# Shaping a minibinder for a DnaD domain-containing protein

The target is a DnaD domain-containing protein from Bacillaceae, or possibly one domain of it. Its binding site is mostly helical, with aromatic and aliphatic side chains lying among glycines and acidic residues, and with loop residues completing the surface.

Target sequence: MEKLEDYICRLSSKGFRLGEEAIGFIYFGKQLTSAPDWIVNIALENTLKAQKRFDGGFYISLLETLVNGKVSNRKEANQLMKEHGLQVS

Starting binder sequence: MTKKARAKANLEAAPEEDLLDLIEYFEQERDKSLKNLRKQIRELEADGSKGALKSAKFFKQLDKRLIRIFKKHIQVVKDEIARQRS

Predicted starting complex, target first:
């Protein structure tokens, strides 16, 4: 499972650079929800897909949705988001 | 990069000035996210397709969750400020 720090670096290497405040908010959300990195990565990925930019409120709301959904893997997380109408393909 | 970001999460170690800045940051982020989300809901409802309406319904759920989350965590920071002042 990819660590959150490595995922953020990979986004930067692809030209998607997050500012220091956005990175801080991402870690804040991880801490508040006690989410493992892989769930945080899914929430961040799908926030960027849905919003075309980092949107902190969308991110933390989606993260809490995934944590409360008690998903065990990426397939279950994708199914939960798809059931809510997000385009997860 | 992680030290500065995690300092915002370490309330008991932060001076009151930083806690007040954190509340302002949360309020600004909440307001920006709500504005954008509500615009997207209006656009999805105007689209009217089955998929768009399903997404609009979910975004309305996120709107409510967002308000609750920010209210809760702003209050946590306010409680810490009150604790430091006592």
């Amino acid at each position: 499972m990819e660590k959150l720090e490595d995922y953020i670096c990979r986004l930067s290497s692809k030209g998607f650079r997050l500012g220091e405040e956005a990175i801080g908010f991402i870690y804040f959300g991880k801490q508040l929800t006690s989410a493992p990195d892989w769930i945080v990565n899914i929430a961040l990925e799908n926030t960027l897909k849905a919003q075309k930019r980092f949107d902190g409120g969308f991110y933390i709301s989606l993260l809490e949705t995934l944590v409360n959904g008690k998903v065990s893997n990426r397939k279950e997380a994708n199914q939960l988001m798809k059931e809510h109408g997000l385009q997860v393909s | 990069m992680t030290k500065k970001a995690r300092a915002k999460a370490n309330l008991e170690a932060a001076p009151e000035e930083d806690l007040l800045d954190l509340i302002e940051y949360f309020e600004q982020e909440r307001d920006k996210s709500l504005k954008n989300l509500r615009k997207q809901i209006r656009e999805l409802e105007a689209d009217g397709s089955k998929g768009a309406l399903k997404s609009a319904k979910f975004f309305k759920q996120l709107d409510k969750r967002l308000i609750r989350i920010f209210k809760k965590h702003i209050q946590v920071v306010k409680d810490e400020i009150a604790r430091q002042r006592s």

The binder has 86 residues and initially meets the target through its second and third helices. None of these binders has been made or tested, so every structure and outcome is computed rather than measured.

Each step mutates the best design so far, and its mutations carry forward only if they improve on that design. Both chains have a Phe58, so keep track of which is meant.

## Around target Glu64 and Phe25

Binder Ile69, in helix 3, rests against target Ile60 and Glu64. Following I69Y, how does binding compare with that of the starting design?

It is predicted to be far worse. The variant has no reliable placement on the target, so its new contacts are unknown. A large, rigid ring may not fit where isoleucine sits.

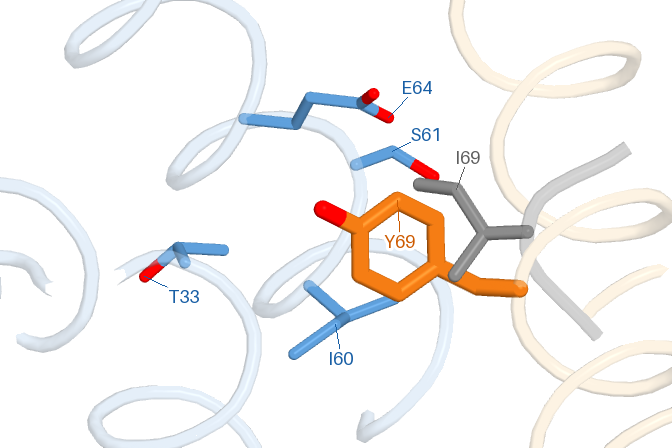
I69Y beside target Thr33, Ile60, Ser61 and Glu64, with the old side chain gray, the new one orange and target residues blue. Only one of the repeated predictions is pictured each time, with dashes for its possible hydrogen bonds; a bond that most other predictions lack is treated as absent in the text.

Next door, binder Arg68 forms a salt bridge with target Glu64. With R68G, is binding tightened or loosened?

Loosened, going by the prediction. Gly68 makes no lasting contact, and binder Arg65 stops packing against target Ser61 and Glu64, although some packing appears elsewhere. The lost charge pair is a likely cause, and glycine's flexibility may also destabilize the helix.

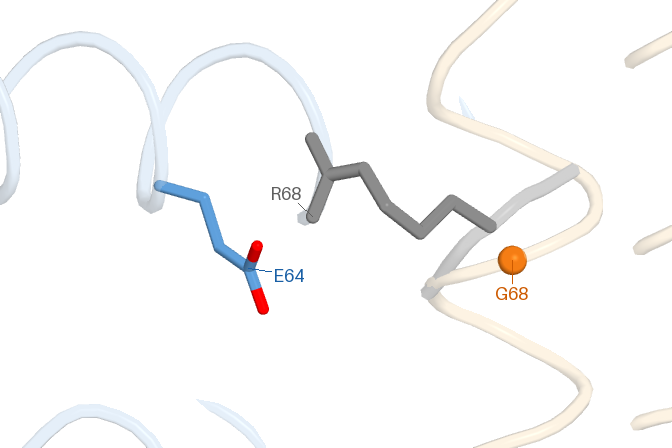
R68G shown with target Glu64.

In helix 2, binder Phe26 lies against target Phe25 and Phe28. Does F26L strengthen or weaken the complex?

Neither: predicted binding is about the same, so Phe26 stays. Leucine reaches the same target rings, which suggests that this position needs hydrophobic contact more than a ring of its own.

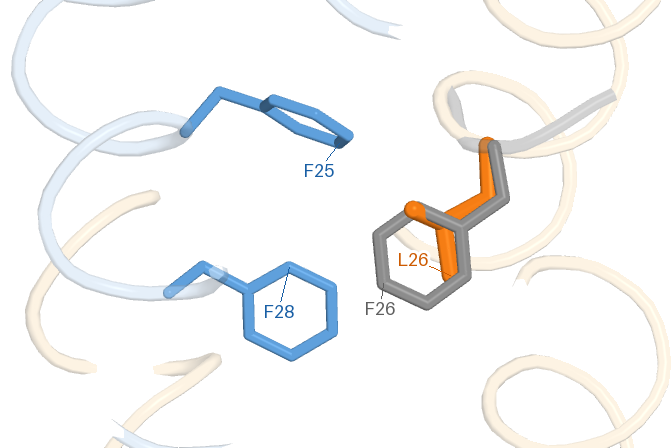
F26L beside target Phe25 and Phe28.

## Near the target's loops

Binder Ser33, in helix 2, hydrogen-bonds to target Asp55 and to the backbone of Gly57, against which it also nestles. Binder Lys4, in helix 1, has no persistent partner. Is K4Y+S33Y a good or a bad idea for binding?

A bad idea; predicted binding drops sharply, and no dependable docked arrangement emerges. Tyrosine plausibly crowds a spot where serine approaches the target backbone, but its effect cannot be separated from that of K4Y.

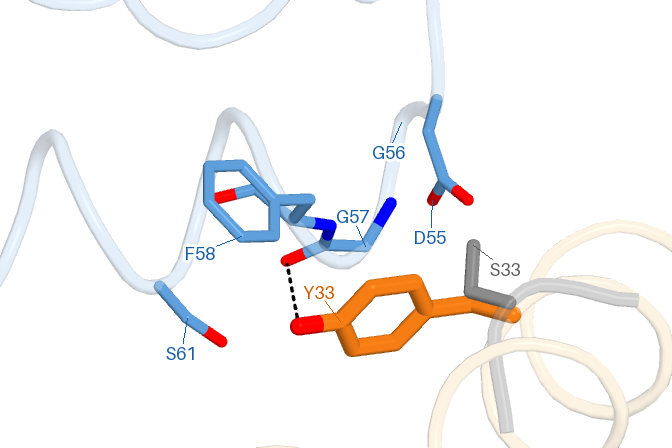
S33Y among target Asp55, Gly56, Gly57, Phe58 and Ser61.

Binder Phe58, in helix 3, sits against target Thr65, His84 and Leu86. Does F58P help or harm binding?

It harms predicted binding greatly. Proline only grazes target His84 and Gly85, and binder Lys54 loses its hold on both. Removing the ring probably leaves a gap, while proline, which lacks a backbone amide hydrogen, may also distort the helix.

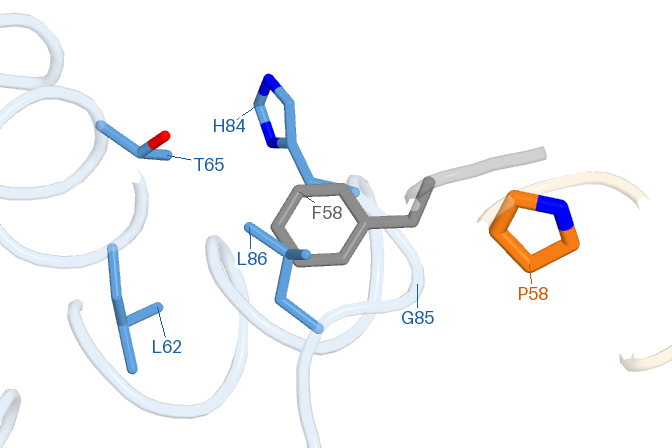
F58P with target Leu62, Thr65, His84, Gly85 and Leu86.

Binder Asn36, in helix 2, hydrogen-bonds to target Gln51 and Asp55. How does N36D+F58L, which also takes the ring away from target Thr65, His84 and Leu86, change affinity?

It lowers the expected affinity a great deal. The binder shifts, with Asp36 forming a salt bridge to target Arg53 but lying near the negative charge of target Asp55. Binder Leu58 scarcely reaches target Gly85. Charge repulsion, lost packing or both could be responsible.

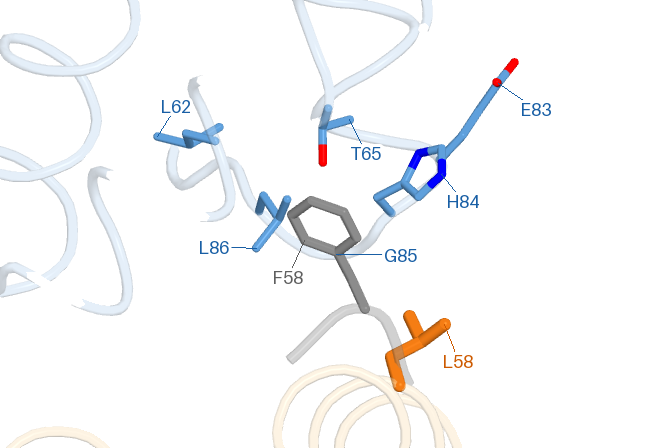
F58L with target Leu62, Thr65, Glu83, His84, Gly85 and Leu86.

Binder Glu29, in helix 2, touches target Gly56 and hydrogen-bonds to its backbone, close to the like charge of Asp55. Binder Arg68 pairs with target Glu64. Following E29N+R68F, how does the binder compare with the best design so far, still the starting one?

It is predicted to bind far worse. Asn29 only brushes target Gly56, and Phe68 finds no stable partner. Any relief from repulsion seems outweighed by the lost interactions. R68G already suggests that losing the arginine is costly, but each mutation's share here is unknown.

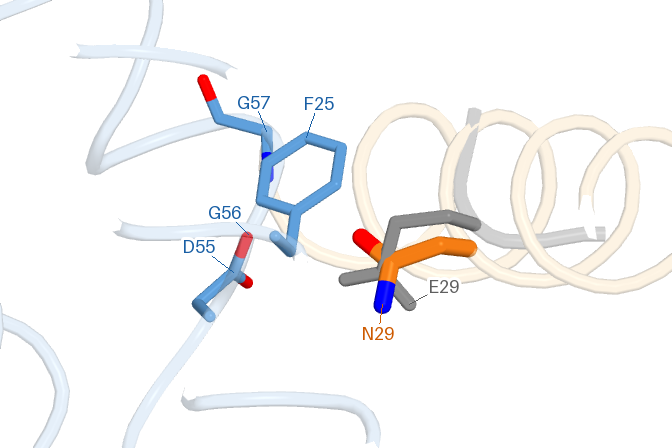
E29N near target Phe25, Asp55, Gly56 and Gly57.

Binder Gln61, in helix 3, makes only glancing contact with target His84. With Q61F, is binding tightened or loosened?

Seemingly neither, as computed, and Gln61 stays. The new ring meets target Thr65 and His84, but binder Lys54 loses packing against target His84, and binder Arg65 against target Ser61 and Glu64. The gains and losses may cancel.

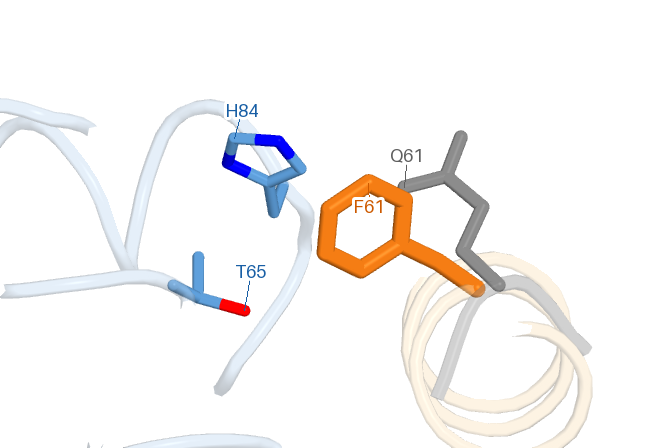
Q61F beside target Thr65 and His84.

## Target Phe58 and the surface along binder helix 3

Binder Phe59, in helix 3, presses against target Phe58, while binder Lys4 has no regular contact. Does K4H+F59V strengthen or weaken the complex?

It greatly weakens the modelled complex, leaving no trustworthy binding geometry. Valine is short and a poor helix former, so it may fail to replace the contact between rings, although K4H could contribute too.

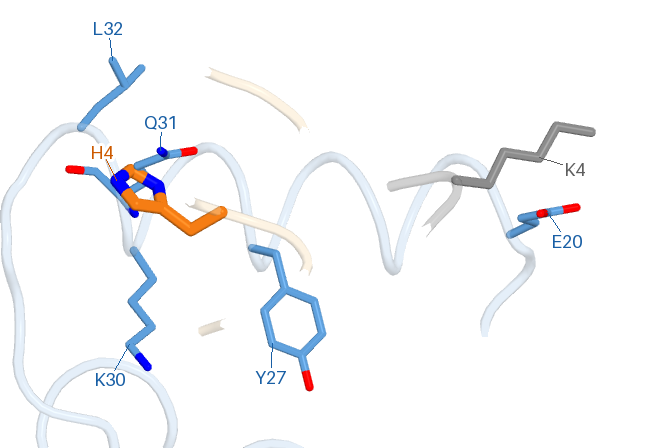
K4H, with the variant laid onto the earlier design's pose, shown with target Glu20, Tyr27, Lys30, Gln31 and Leu32.

Binder Gln40, in helix 2, hydrogen-bonds to target Gln51. Is Q40D+F59L, which again replaces the ring facing target Phe58, a good or a bad idea?

A bad idea; computed binding falls steeply, and the binder's position becomes uncertain. Aspartate may be too short to keep the hydrogen bond. Both variants lacking binder Phe59 fare badly, which hints that the ring matters, though neither changes it alone.

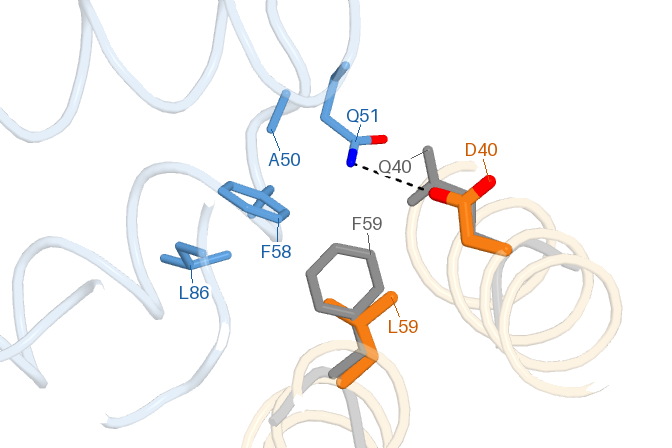
Q40D+F59L with target Ala50, Gln51, Phe58 and Leu86.

F58I puts a branched hydrophobic side chain in place of the binder ring that meets target Thr65, His84 and Leu86. Does it help or harm?

It harms predicted binding severely. Ile58 contacts target Gly85 instead, the binder shifts, and its Ser33, Leu37 and Lys54 lose packing. Since this mutation comes alone, it suggests that hydrophobicity is not enough here and that the ring's reach and flat shape matter.

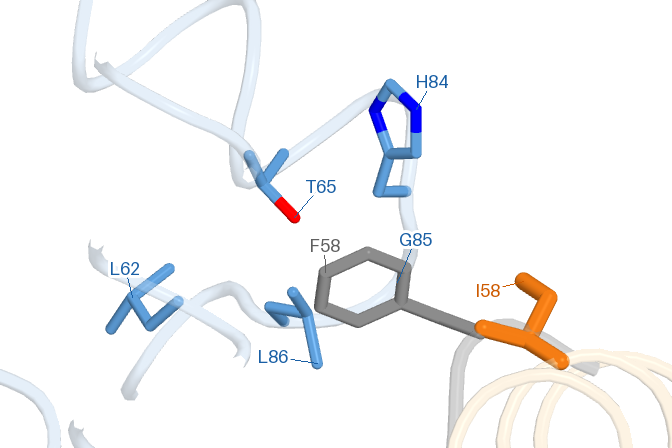
F58I with target Leu62, Thr65, His84, Gly85 and Leu86.

Binder Arg65, in helix 3, lies along target Ser61, Glu64 and Thr65, with a salt bridge to Glu64 and a hydrogen bond to Thr65. Binder Gln40 bonds to target Gln51. How does Q40T+R65Y change affinity?

It is predicted to lower it substantially, and the arrangement is too uncertain to assign contacts. Tyrosine lacks arginine's charge and threonine lacks glutamine's reach, so either could account for the drop.

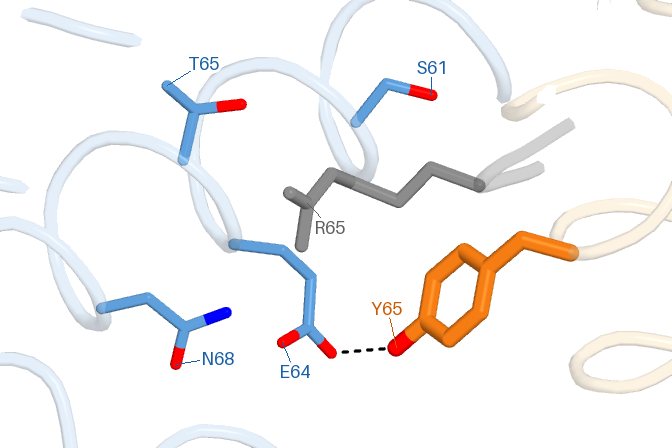
R65Y beside target Ser61, Glu64, Thr65 and Asn68.

Binder Ser55, in helix 3, hydrogen-bonds to the backbone of target Gly85. Following S55L, how does the binder compare with the best design so far?

It is predicted to bind better, and S55L is carried forward. Leucine gives up the hydrogen bond and settles against target Gly85 and Leu86. Burying nonpolar surface on this loop is probably worth more than a bond for which water can compete.

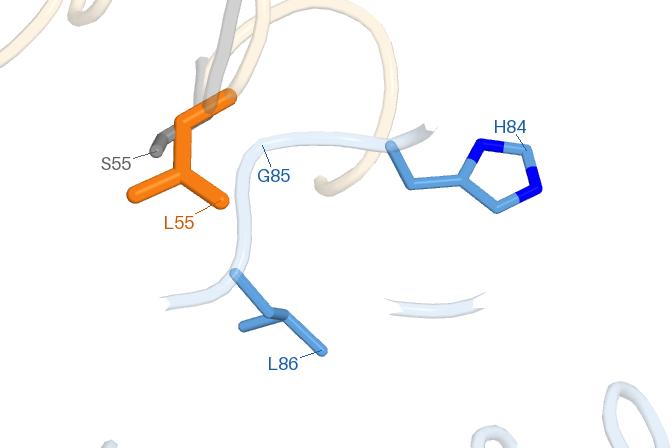
S55L beside target His84, Gly85 and Leu86.

In the design carrying S55L, binder Ile69 still leans on target Ile60 and Glu64. With I69Q, is binding tightened or loosened?

Tightened, by the look of the model, so I69Q is kept. Glutamine touches the same residues, while binder Leu11 gains contact with target Phe28, and binder His73 with target Phe25 and Ile60. The local contacts do not explain the gain. A flexible chain with a polar tip may suit this partly charged spot better than isoleucine or the bulky tyrosine.

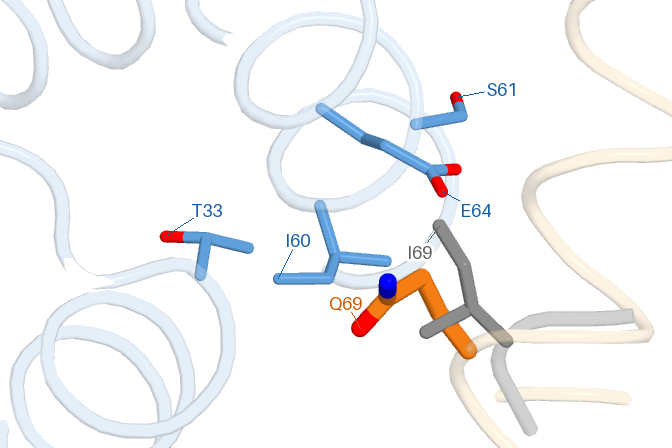
I69Q with target Thr33, Ile60, Ser61 and Glu64.

Binder Arg6, in helix 1, has no settled contact, and binder Phe58 remains against target Thr65, His84 and Leu86. Does R6M+F58R strengthen or weaken the complex?

It weakens the predicted complex by a wide margin. The binder docks differently, with Arg58 forming a salt bridge to target Glu64 and a hydrogen bond to Asn68, and Met6 skimming target Glu5. R6M is not tested alone, but the result fits the other replacements of binder Phe58: new polar bonds apparently do not make up for the ring.

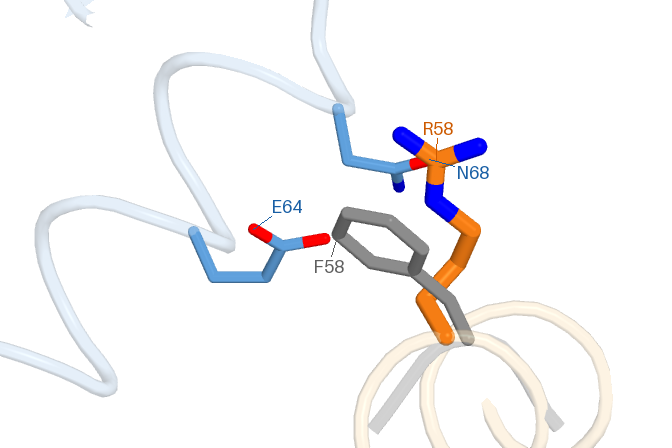
F58R with target Glu64 and Asn68, the old binder laid onto the new pose.

## The target helix bearing Phe25 and Phe28

Binder Lys8, in helix 1, just brushes target Gln31, and binder Leu66, in helix 3, rests on target Gly57. Is K8M+L66M a good or a bad idea?

A good idea; predicted affinity rises, and both mutations are kept. Met8 lies across target Glu21, Gly24, Phe25 and Phe28, while Met66 reaches target Phe58 as well as Gly57. Binder Met1 and Thr2 now engage target Glu20 and Glu21, respectively. Binder Glu29 loses its contact with target Gly56 but also its closeness to Asp55. Flexible, nonpolar methionines may cover both aromatic patches better, though neither mutation can be credited alone.

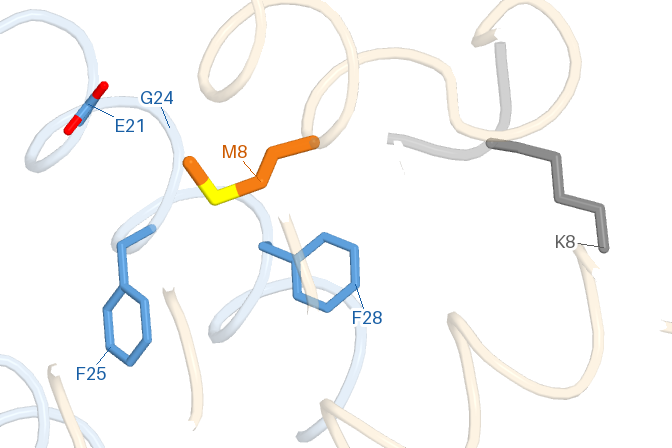
K8M with target Glu21, Gly24, Phe25 and Phe28, the old binder laid onto the new pose.

Binder Thr2, in the N-terminal loop, hydrogen-bonds to target Glu21 and, through its own backbone, to Glu20. Binder His73, in helix 3, touches target Phe25, Phe28, Leu32 and Ile60. Does T2S+H73M help or harm?

Neither, really: predicted binding holds about steady, and the pair is not kept. Ser2 retains only the backbone bond, and Met73 keeps the histidine's partners except target Ile60. The lost contacts may be minor, or the mutations may offset each other.

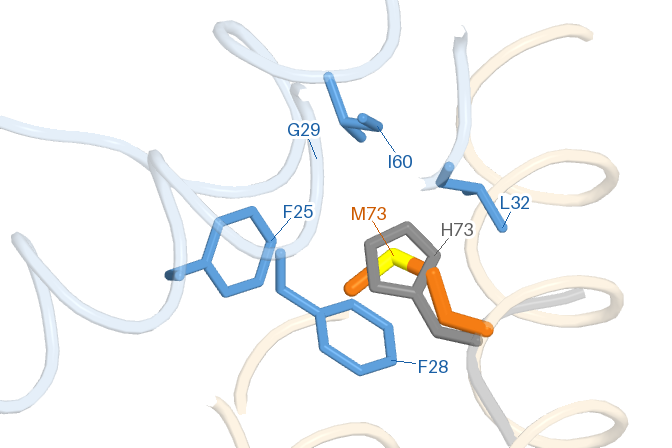
H73M with target Phe25, Phe28, Gly29, Leu32 and Ile60.

## The whole interface

The best design overall carries K8M+S55L+L66M+I69Q. It is predicted to bind far better than the starting design, and its interface is modelled with confidence.

Final binder sequence: MTKKARAMANLEAAPEEDLLDLIEYFEQERDKSLKNLRKQIRELEADGSKGALKLAKFFKQLDKRMIRQFKKHIQVVKDEIARQRS

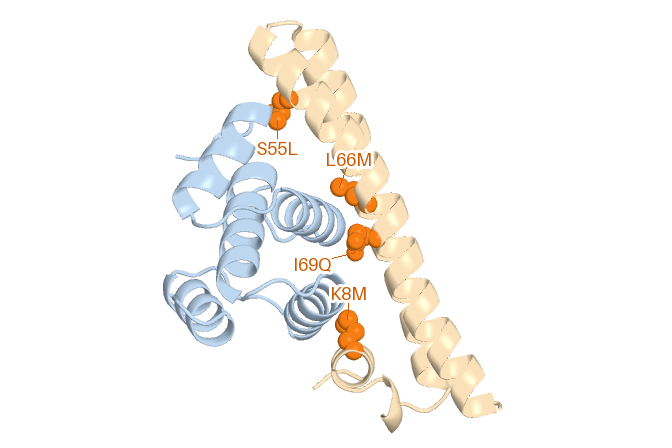
The final complex, with the target pale blue, the binder pale orange and side chains that differ from the start as orange spheres.

The predictions favor a broad nonpolar contact along binder helix 3. The clearest preference is for phenylalanine at binder position 58, against target Thr65 and His84, with leucine at 55 covering the nearby target loop. Binder Leu37, Phe59, Leu62 and Met66 gather around target Phe58. Binder Met8, Phe26, Phe70 and His73 cover the patch formed by target Phe25 and Phe28, and leucine serves about as well at 26. The methionines at 8 and 66 are supported only as a pair.

Around this core, the predictions favor polar side chains: arginines at binder positions 65 and 68 facing target Glu64, glutamine at 69, a small serine at 33 beside target Gly57, and amides at 36 and 40 bonding to target Gln51. Of these, only 68 and 69 are tested singly.

The predictions disfavor replacing binder Phe58, removing the charge at 68 and placing tyrosine at 69. On the weaker evidence of paired mutations, they also disfavor a bulky ring at 33, acidic residues at 36 or 40, a smaller side chain at 59 and loss of the arginine at 65.